Scientist: What surface does this binder cover? The target is an antitoxin Xre/MbcA/ParS-like toxin-binding domain-containing protein from Sphingomonadaceae, and the binder is a 64-residue minibinder.

Target: MRQALAIAPGDVAPESPADFEAIRAAREKTARFRDDMAQRASRMFDRTDVTEMLGVTAVAIKKQRQRRQMLGVPYGAEIPYPAAQLVNGEALPNLKRLLEAFGDTHPWEQLMLLTTPVEGFSAHEETPLAILGRRPDQETLRQLVALVASWAV

Starting binder: MSVEELAERVVEKAIKNKLSMDDIFVLMHDTLEEDEGGEVSDEAFLAVMREVSRRLKQYERRRR

Modelled complex:
């Protein structure tokens, strides 16, 4: 029975107890990272969740991501979509302008920056996504886009 | 450790082991957890992430 449990579907079978433990430890580190990022994103939606919420096809979601209309954060073979970018089943207004301003910044870095409070846009710290959510005037939006562009590496 | 020291450690491992960006961010998170004793602060993670990204871009430019 234990030998059958030592071989996980889709994985290379471990050859020793040390190999098995190393594989488990790596999976746990990956899981902790994913959990922390999911909390930061409010929640992560898979492709099926987003297609159902937006009432569009999987191809349409892929095109929206490629056109910077939505942020998808690739991890391995999966592309989770942060819930924090959505309001009432739609992407936040002007999200595309921020995503374009990021340039070649990695999607995980974009998520971190979009969900980290910044000063200078109200009396209190707000995340860039929260600022978009309150539909700021054109000047404030221009300043936010400029801030995002300044982060582009 | 400082942001610079943590970023250097992460980048060295990333280049040596030819890690993907996904694996680099997992390594970064794990390295910060060890350095800070369990909890990863958003400020520290963002700072190290930006420094790692900067160093990796410099590395890629030098190879070209």
């Amino acid at each position: 029975m234990r030998q059958a449990l030592a071989i996980a579907p889709g994985d290379v079978a471990p050859e020793s107890p040390a190999d098995f433990e190393a594989i488990r430890a790596a999976r746990e580190k990956t899981a902790r990272f994913r959990d922390d990022m999911a909390q930061r994103a409010s929640r992560m939606f898979d492709r099926t969740d987003v297609t159902e919420m937006l009432g569009v096809t999987a191809v349409a979601i892929k095109k929206q991501r490629q056109r910077r209309q939505m942020l998808g954060v690739p991890y391995g073979a999966e592309i989770p979509y942060p819930a924090a970018q959505l309001v009432n089943g739609e992407a936040l207004p002007n999200l595309k302008r921020l995503l374009e301003a990021f340039g070649d910044t990695h999607p995980w870095e974009q998520l971190m920056l979009l969900t980290t409070p910044v000063e200078g846009f109200s009396a209190h710290e707000e995340t860039p996504l929260a600022i978009l959510g309150r539909r700021p005037d054109q000047e404030t939006l221009r300043q936010l886009v400029a801030l995002v562009a300044s982060w582009a590496v | 450790m400082s942001v610079e020291e943590l970023a250097e450690r992460v980048v060295e491992k990333a280049i040596k082991n030819k890690l993907s960006m996904d694996d680099i961010f997992v390594l970064m998170h794990d390295t910060l957890e060890e350095d800070e004793g369990g909890e990863v602060s958003d400020e520290a993670f963002l700072a190290v992430m930006r420094e790692v990204s900067r160093r990796l871009k410099q590395y890629e430019r030098r190879r070209r």

Colleague: A largely helical patch, where the target's Phe33, Trp108, Met112 and Trp151 lie among charged residues such as Lys29, Arg40 and Glu109. The binder rests its second and third helices there. All structures and binding effects we discuss are computed, not measured.

Scientist: Each mutant builds on the incumbent, the best design so far. What does p.Asp22Lys do? The binder's Asp22 lies against the target's Tyr75 and hydrogen-bonds to the Gly76 backbone.

Colleague: Predicted binding is about the same, so the starting design stays. Lysine still touches Tyr75 but loses the hydrogen bond, which suggests that bond is dispensable.

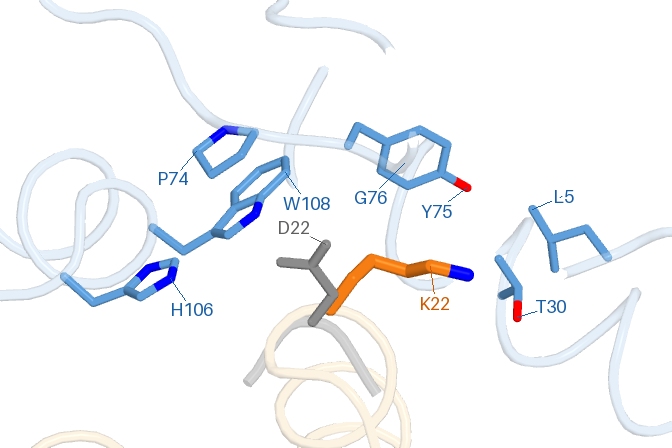
The p.Asp22Lys site near target Tyr75 and Gly76, with the old side chain gray, the new one orange and target residues blue. Dashes in these pictures mark polar contacts in a single prediction; only those that persist from model to model count as bonds in the text.

Scientist: And p.Asp22Asn + p.Asp30Glu? The binder's Asp30 forms salt bridges with the target's Lys29 and Arg32.

Colleague: Predicted affinity decreases, and the binder has no reliable placement. Both substitutions are chemically mild, and there are no dependable contacts to show which matters.

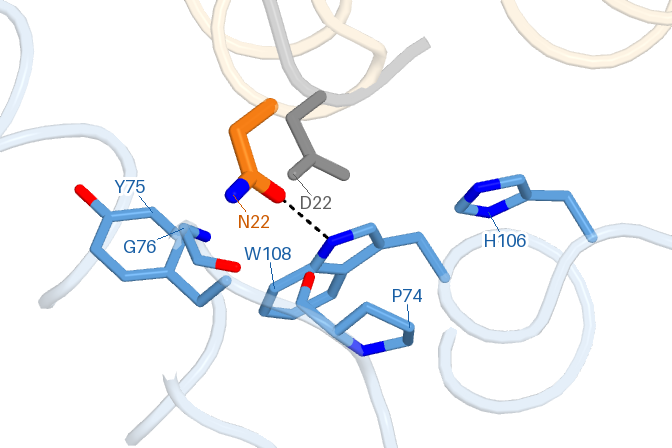
The p.Asp22Asn site near target Tyr75 and Gly76.

Scientist: What about p.Phe25Thr + p.His29Val + p.Met49His? Phe25 meets the target's Phe33, His106 and Trp108; His29 touches Phe33 and hydrogen-bonds to Asp36; Met49 rests on Glu109 and Met112.

Colleague: Computed binding goes down sharply, leaving the docking uncertain. Replacing two large nonpolar side chains with more polar ones probably weakens the hydrophobic center, though the three substitutions can't be separated.

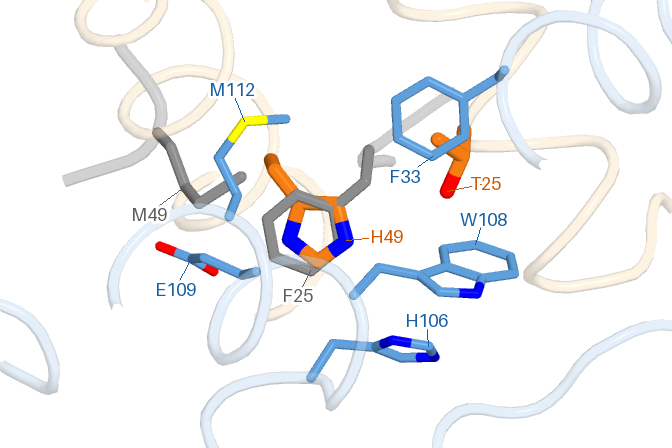
Substitutions p.Phe25Thr and p.Met49His near target Phe33, Trp108 and Met112.

Scientist: Suppose that same Phe25 changes alone, as p.Phe25Glu?

Colleague: Predicted binding is far weaker, again without a trustworthy arrangement. Burying a carboxylate among the target's aromatic rings would strip away its water with little in return.

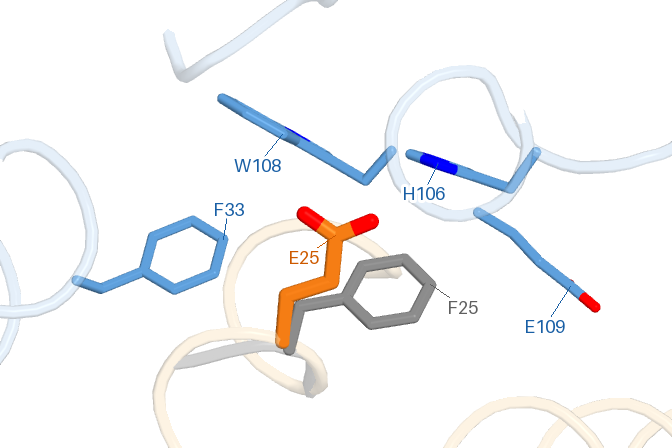
The p.Phe25Glu site, overlaid on the incumbent's pose, near target Phe33, His106 and Trp108.

Scientist: And p.Phe25Met, among those same rings?

Colleague: Predicted affinity increases greatly, making this the incumbent. Met25 keeps the target's Phe33 and Trp108 and exchanges His106 for Met112. The binder's Met21 also reaches Trp108, while its Val26 loses some contacts. A flexible, nonpolar chain may fit here better than a rigid ring or a polar group.

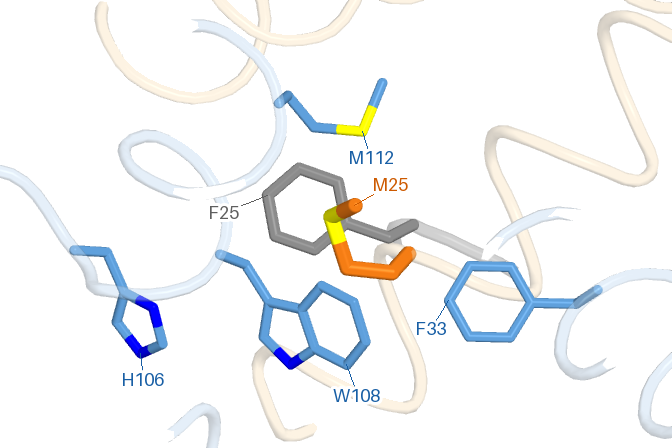
The p.Phe25Met site near target Phe33, Trp108 and Met112.

Scientist: What of p.Met25Val + p.Arg50Phe + p.Ser53Tyr? Beyond Met25's contacts, Arg50 lies on the target's Trp151 and hydrogen-bonds to the Ser150 backbone, and Ser53 hydrogen-bonds to Glu109.

Colleague: The combination is predicted to diminish binding severely, and no convincing complex emerges. Valine may be too short to replace methionine, and tyrosine may crowd the serine's space, but neither is tested alone.

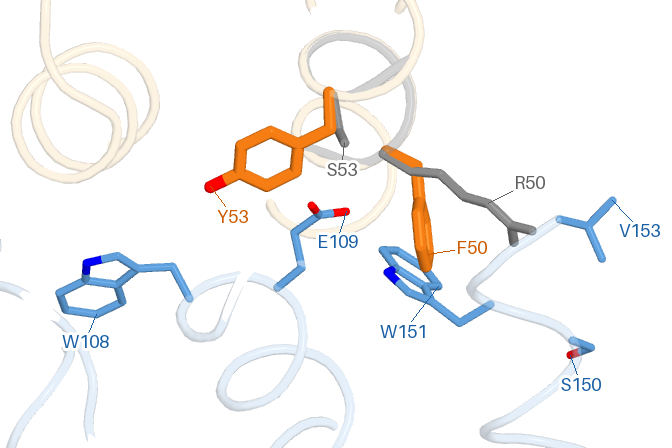
Substitutions p.Arg50Phe and p.Ser53Tyr, overlaid on the incumbent's pose, near target Glu109 and Trp151.

Scientist: How does p.Glu33Arg + p.Arg50Glu + p.Ser53Asp fare? Those last two positions face the same partners, and the binder's Glu33 pairs with the target's Arg32.

Colleague: Computed binding drops steeply, and the binder's position becomes unclear. Repulsion is plausible: the new Arg33 would face the target's Arg32, and Asp53 its Glu109.

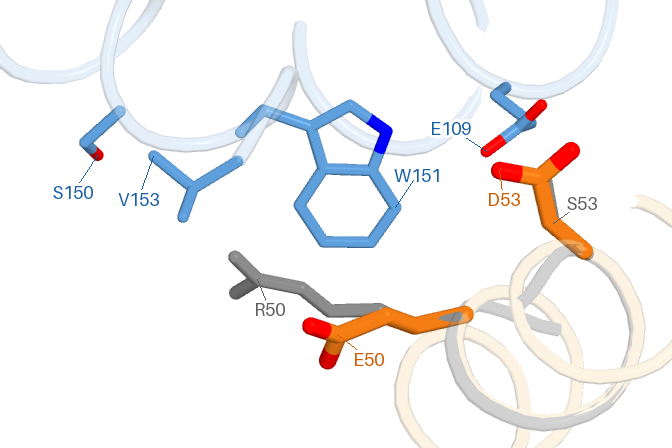
Substitutions p.Arg50Glu and p.Ser53Asp, overlaid on the incumbent's pose, near target Glu109 and Trp151.

Scientist: Take p.Met25Leu + p.Val26Gly. Both original residues touch the target's Phe33.

Colleague: Predicted binding is much weaker, with no dependable fit. Glycine removes a packing side chain and tends to destabilize helices, while branched leucine may fit less well than methionine. Either could be responsible.

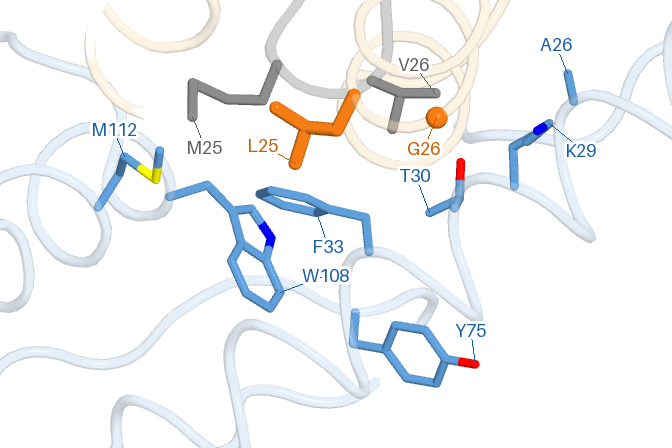
Substitutions p.Met25Leu and p.Val26Gly near target Phe33, Trp108 and Met112.

Scientist: What happens with p.Asp22Leu + p.Phe45His? Asp22 still meets the target's Tyr75 and Gly76, and Phe45 sits against its Met37 and Met112.

Colleague: Predicted affinity decreases greatly. The binder shifts, with Leu22 touching the target's Thr30, Phe33, Tyr75 and Trp108, and His45 keeping only Met112. A polar ring beside methionine could be costly, but this pair alone can't establish that.

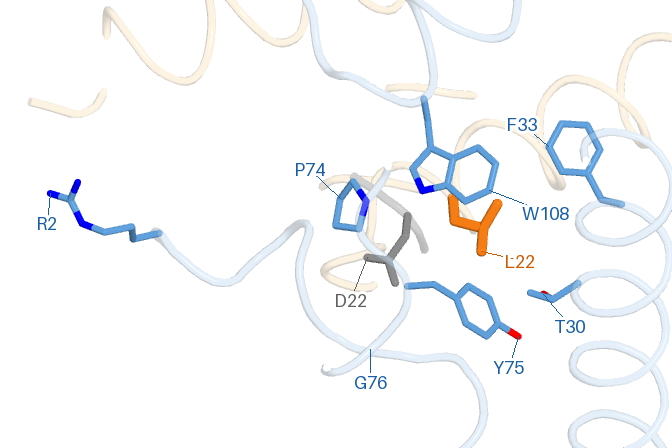
The p.Asp22Leu site near target Thr30, Phe33, Tyr75 and Trp108.

Scientist: And p.Lys16Arg + p.Asp22Leu? Lys16, in the binder's first helix, has no lasting target contact.

Colleague: Computed binding goes up, and both substitutions enter the incumbent. The binder shifts again and Leu22 finds the same partners, while Arg16 makes no persistent contact. The binder's Asp23 gains a hydrogen bond to the target's Thr30. Leucine nestling among aromatic rings is the likely benefit, although it isn't isolated. This also points to His45 as the previous mutant's problem.

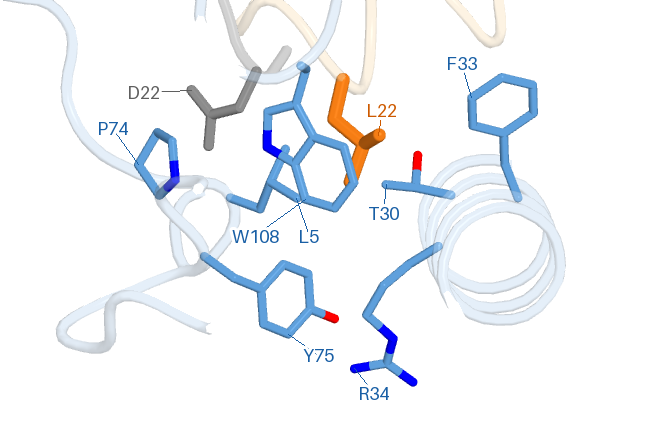
The p.Asp22Leu site among target Thr30, Phe33, Tyr75 and Trp108.

Scientist: What about p.Glu43Asp + p.Leu46Lys? Glu43 is near the target's like-charged Glu119, and Leu46 contacts its Leu113, Thr116 and Trp151.

Colleague: Predicted binding is weaker. Asp43 has no regular partner, and Lys46 keeps Leu113 and Trp151 but loses Thr116. The binder's Lys57 also lets go of the target's Asp104 and Trp151. A charge on this greasy patch probably outweighs any relief from repulsion.

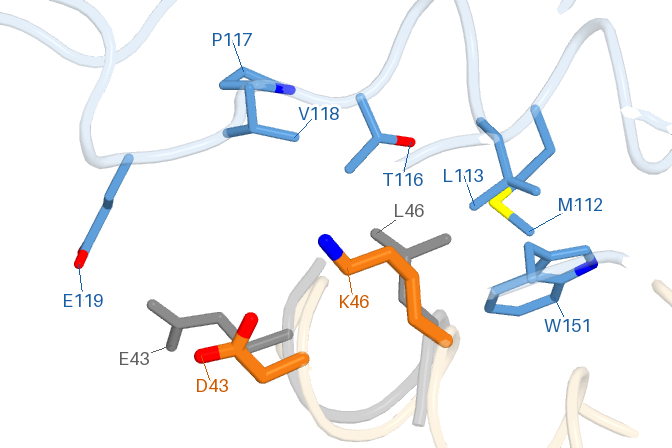
Substitutions p.Glu43Asp and p.Leu46Lys near target Leu113, Thr116, Glu119 and Trp151.

Scientist: Does p.Asp30Gln change anything? Asp30 now forms a salt bridge with the target's Lys29.

Colleague: Predicted affinity holds roughly level, so the incumbent stays. The binder shifts and glutamine only grazes Lys29. That salt bridge seems to add little, perhaps because water competes for both charges.

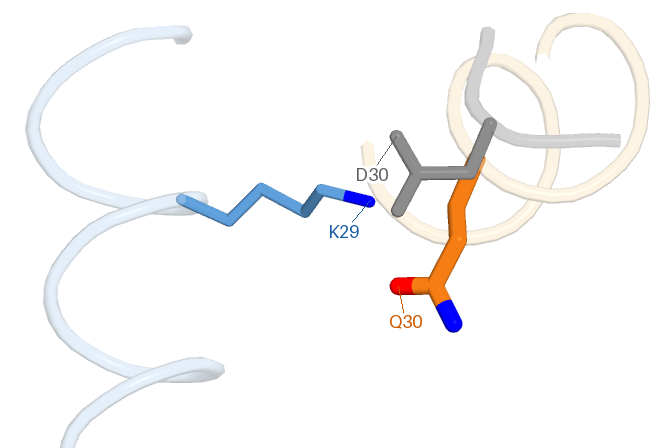
The p.Asp30Gln site beside target Lys29.

Scientist: How about p.Asp23Glu + p.Ile24Thr + p.Arg50Phe? Asp23 hydrogen-bonds to the target's Thr30, Ile24 has no stable contact, and Arg50 rests on Trp151.

Colleague: The trio is predicted to boost binding and becomes the incumbent. Glu23 touches Thr30 and forms a salt bridge with the target's Arg27, Phe50 lies on Trp151, and Thr24 stays uninvolved. As the binder shifts, its Lys13 engages the target's Asp19 and Ile23. Glutamate's extra reach and the aromatic pairing could both help, but the credit can't be divided.

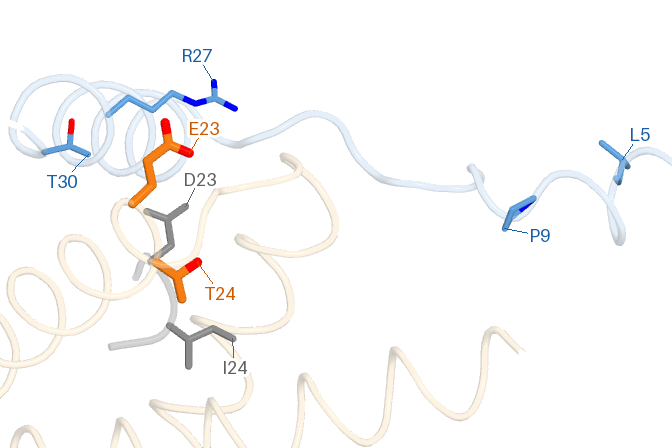
Substitutions p.Asp23Glu and p.Ile24Thr near target Arg27 and Thr30.

Scientist: What comes of p.Ala44Gly + p.Phe45His + p.Arg54Tyr? Ala44 has no regular target contact, Phe45 touches the target's Met112, and Arg54 brushes its Val153.

Colleague: Computed binding goes down a long way. His45 still meets Met112, Tyr54 settles against Val153, and Gly44 has no partner. The binder's Lys13 and Glu23 lose some packing. Glycine may loosen the helix, compounding the cost of a polar ring next door.

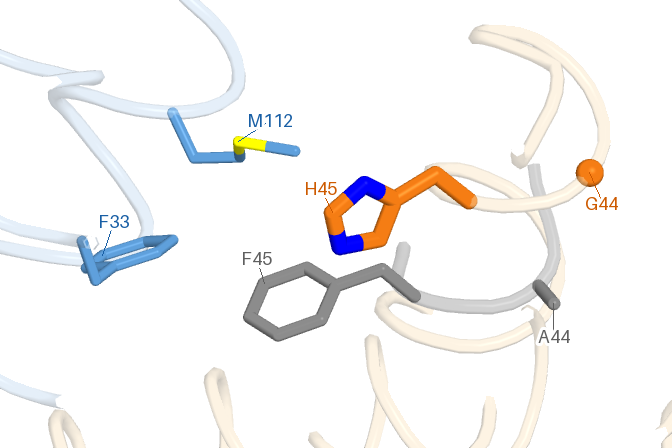
Substitutions p.Ala44Gly and p.Phe45His near target Phe33 and Met112.

Scientist: And p.Val11Ala + p.Lys13Ile + p.Asn17Ala? Val11 has no lasting target contact. Lys13 pairs with the target's Asp19 and touches Ile23, while Asn17 also touches Ile23 and hydrogen-bonds to Glu15 and, through backbone, Arg27.

Colleague: Predicted binding hardly changes, and the incumbent remains. Ile13 and Ala17 preserve the packing and the backbone bond, but the side-chain polar links disappear. The binder's Arg9 now pairs with Asp19, which may compensate.

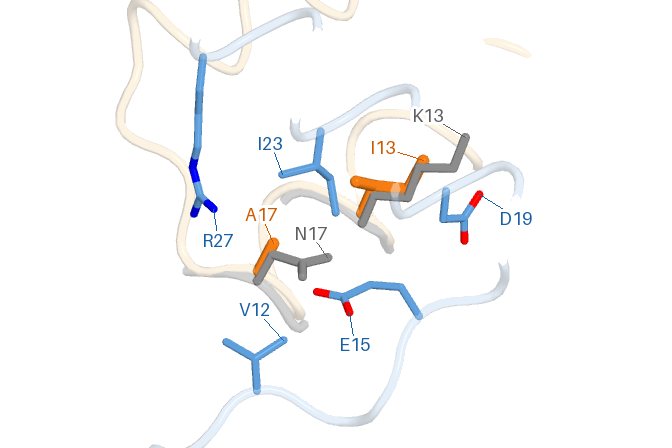
Substitutions p.Lys13Ile and p.Asn17Ala near target Glu15, Asp19, Ile23 and Arg27.

Scientist: What about p.Glu12Arg + p.Glu39Pro + p.Phe45His? Neither glutamate consistently touches the target, and Phe45 rests on its Met112.

Colleague: Predicted affinity decreases. Arg12 and Pro39 find no partners, and His45 retains Met112. The binder's Leu19 leaves the target's Ile23, while its Arg61 gains a hydrogen bond to the Ala152 backbone. Histidine is again a suspect, though the contacts explain little.

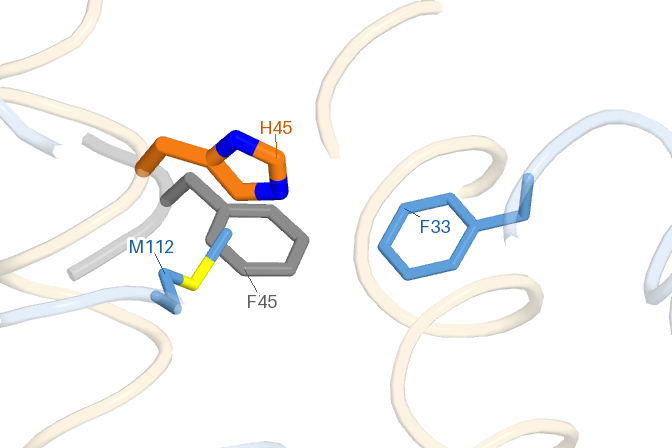
The p.Phe45His site near target Phe33 and Met112.

Scientist: And p.Phe45His + p.Glu60Asp + p.Arg62Glu? Of the original residues, only Phe45 reliably touches the target, at Met112.

Colleague: Computed binding goes down. That pattern of contact persists, but the binder's Asp42 loses its salt bridge to the target's Arg40. Every mutant carrying His45 falls behind, which suggests this position needs a more hydrophobic ring, although histidine never appears alone.

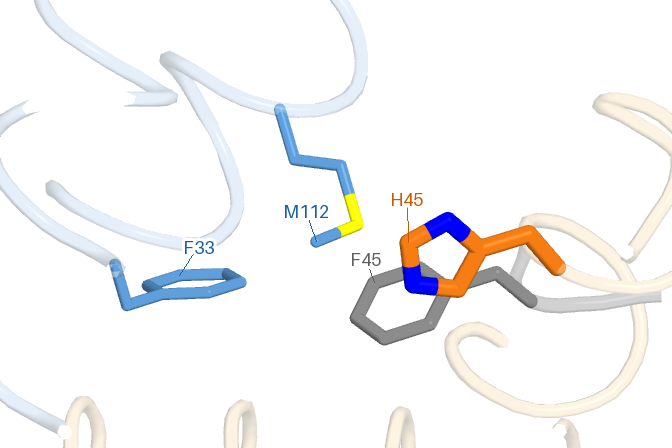
The p.Phe45His site beside target Phe33 and Met112.

Scientist: Which design is best overall?

Colleague: The one carrying p.Lys16Arg + p.Asp22Leu + p.Asp23Glu + p.Ile24Thr + p.Phe25Met + p.Arg50Phe. Its predicted binding is far stronger than the starting design's, and its interface is modelled with confidence. In this complex, the binder's Arg16 also touches the target's Val12 and forms a salt bridge with Glu15.

Final binder: MSVEELAERVVEKAIRNKLSMLETMVLMHDTLEEDEGGEVSDEAFLAVMFEVSRRLKQYERRRR

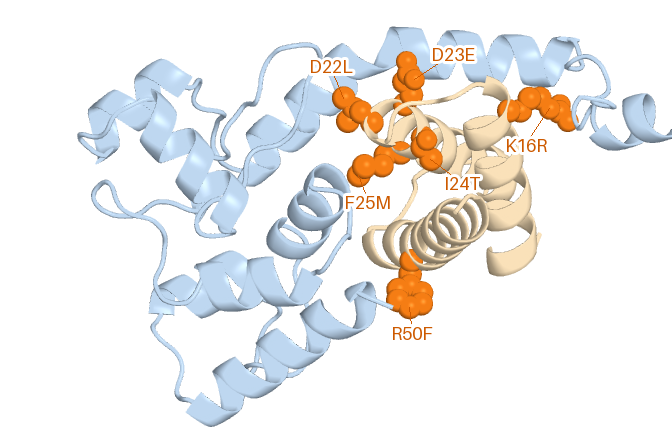
The whole final complex, with the target pale blue, the binder pale orange and side chains that differ from the start as orange spheres.

Scientist: So what does this target want from a binder?

Colleague: The predictions favor a nonpolar center fitted to the target's Phe33, Trp108 and Met112. Methionine at binder position 25 has the clearest support, with Leu22 and Val26 alongside. On the third helix, they favor hydrophobic Phe45, Leu46, Met49 and Phe50 across the target's Met112, Leu113 and Trp151, though that evidence comes from combined substitutions.

Around the center, the favored design pairs its Glu23 with the target's Arg27 and Asp42 with Arg40, and keeps a small Ser53 hydrogen-bonded to Glu109. Binder positions 13, 17 and 30 look more forgiving. The predictions argue against charge at binder position 25 and, less directly, against lysine at 46, histidine at 45, glycine within the helices and like charges facing the target's Arg32 or Glu109.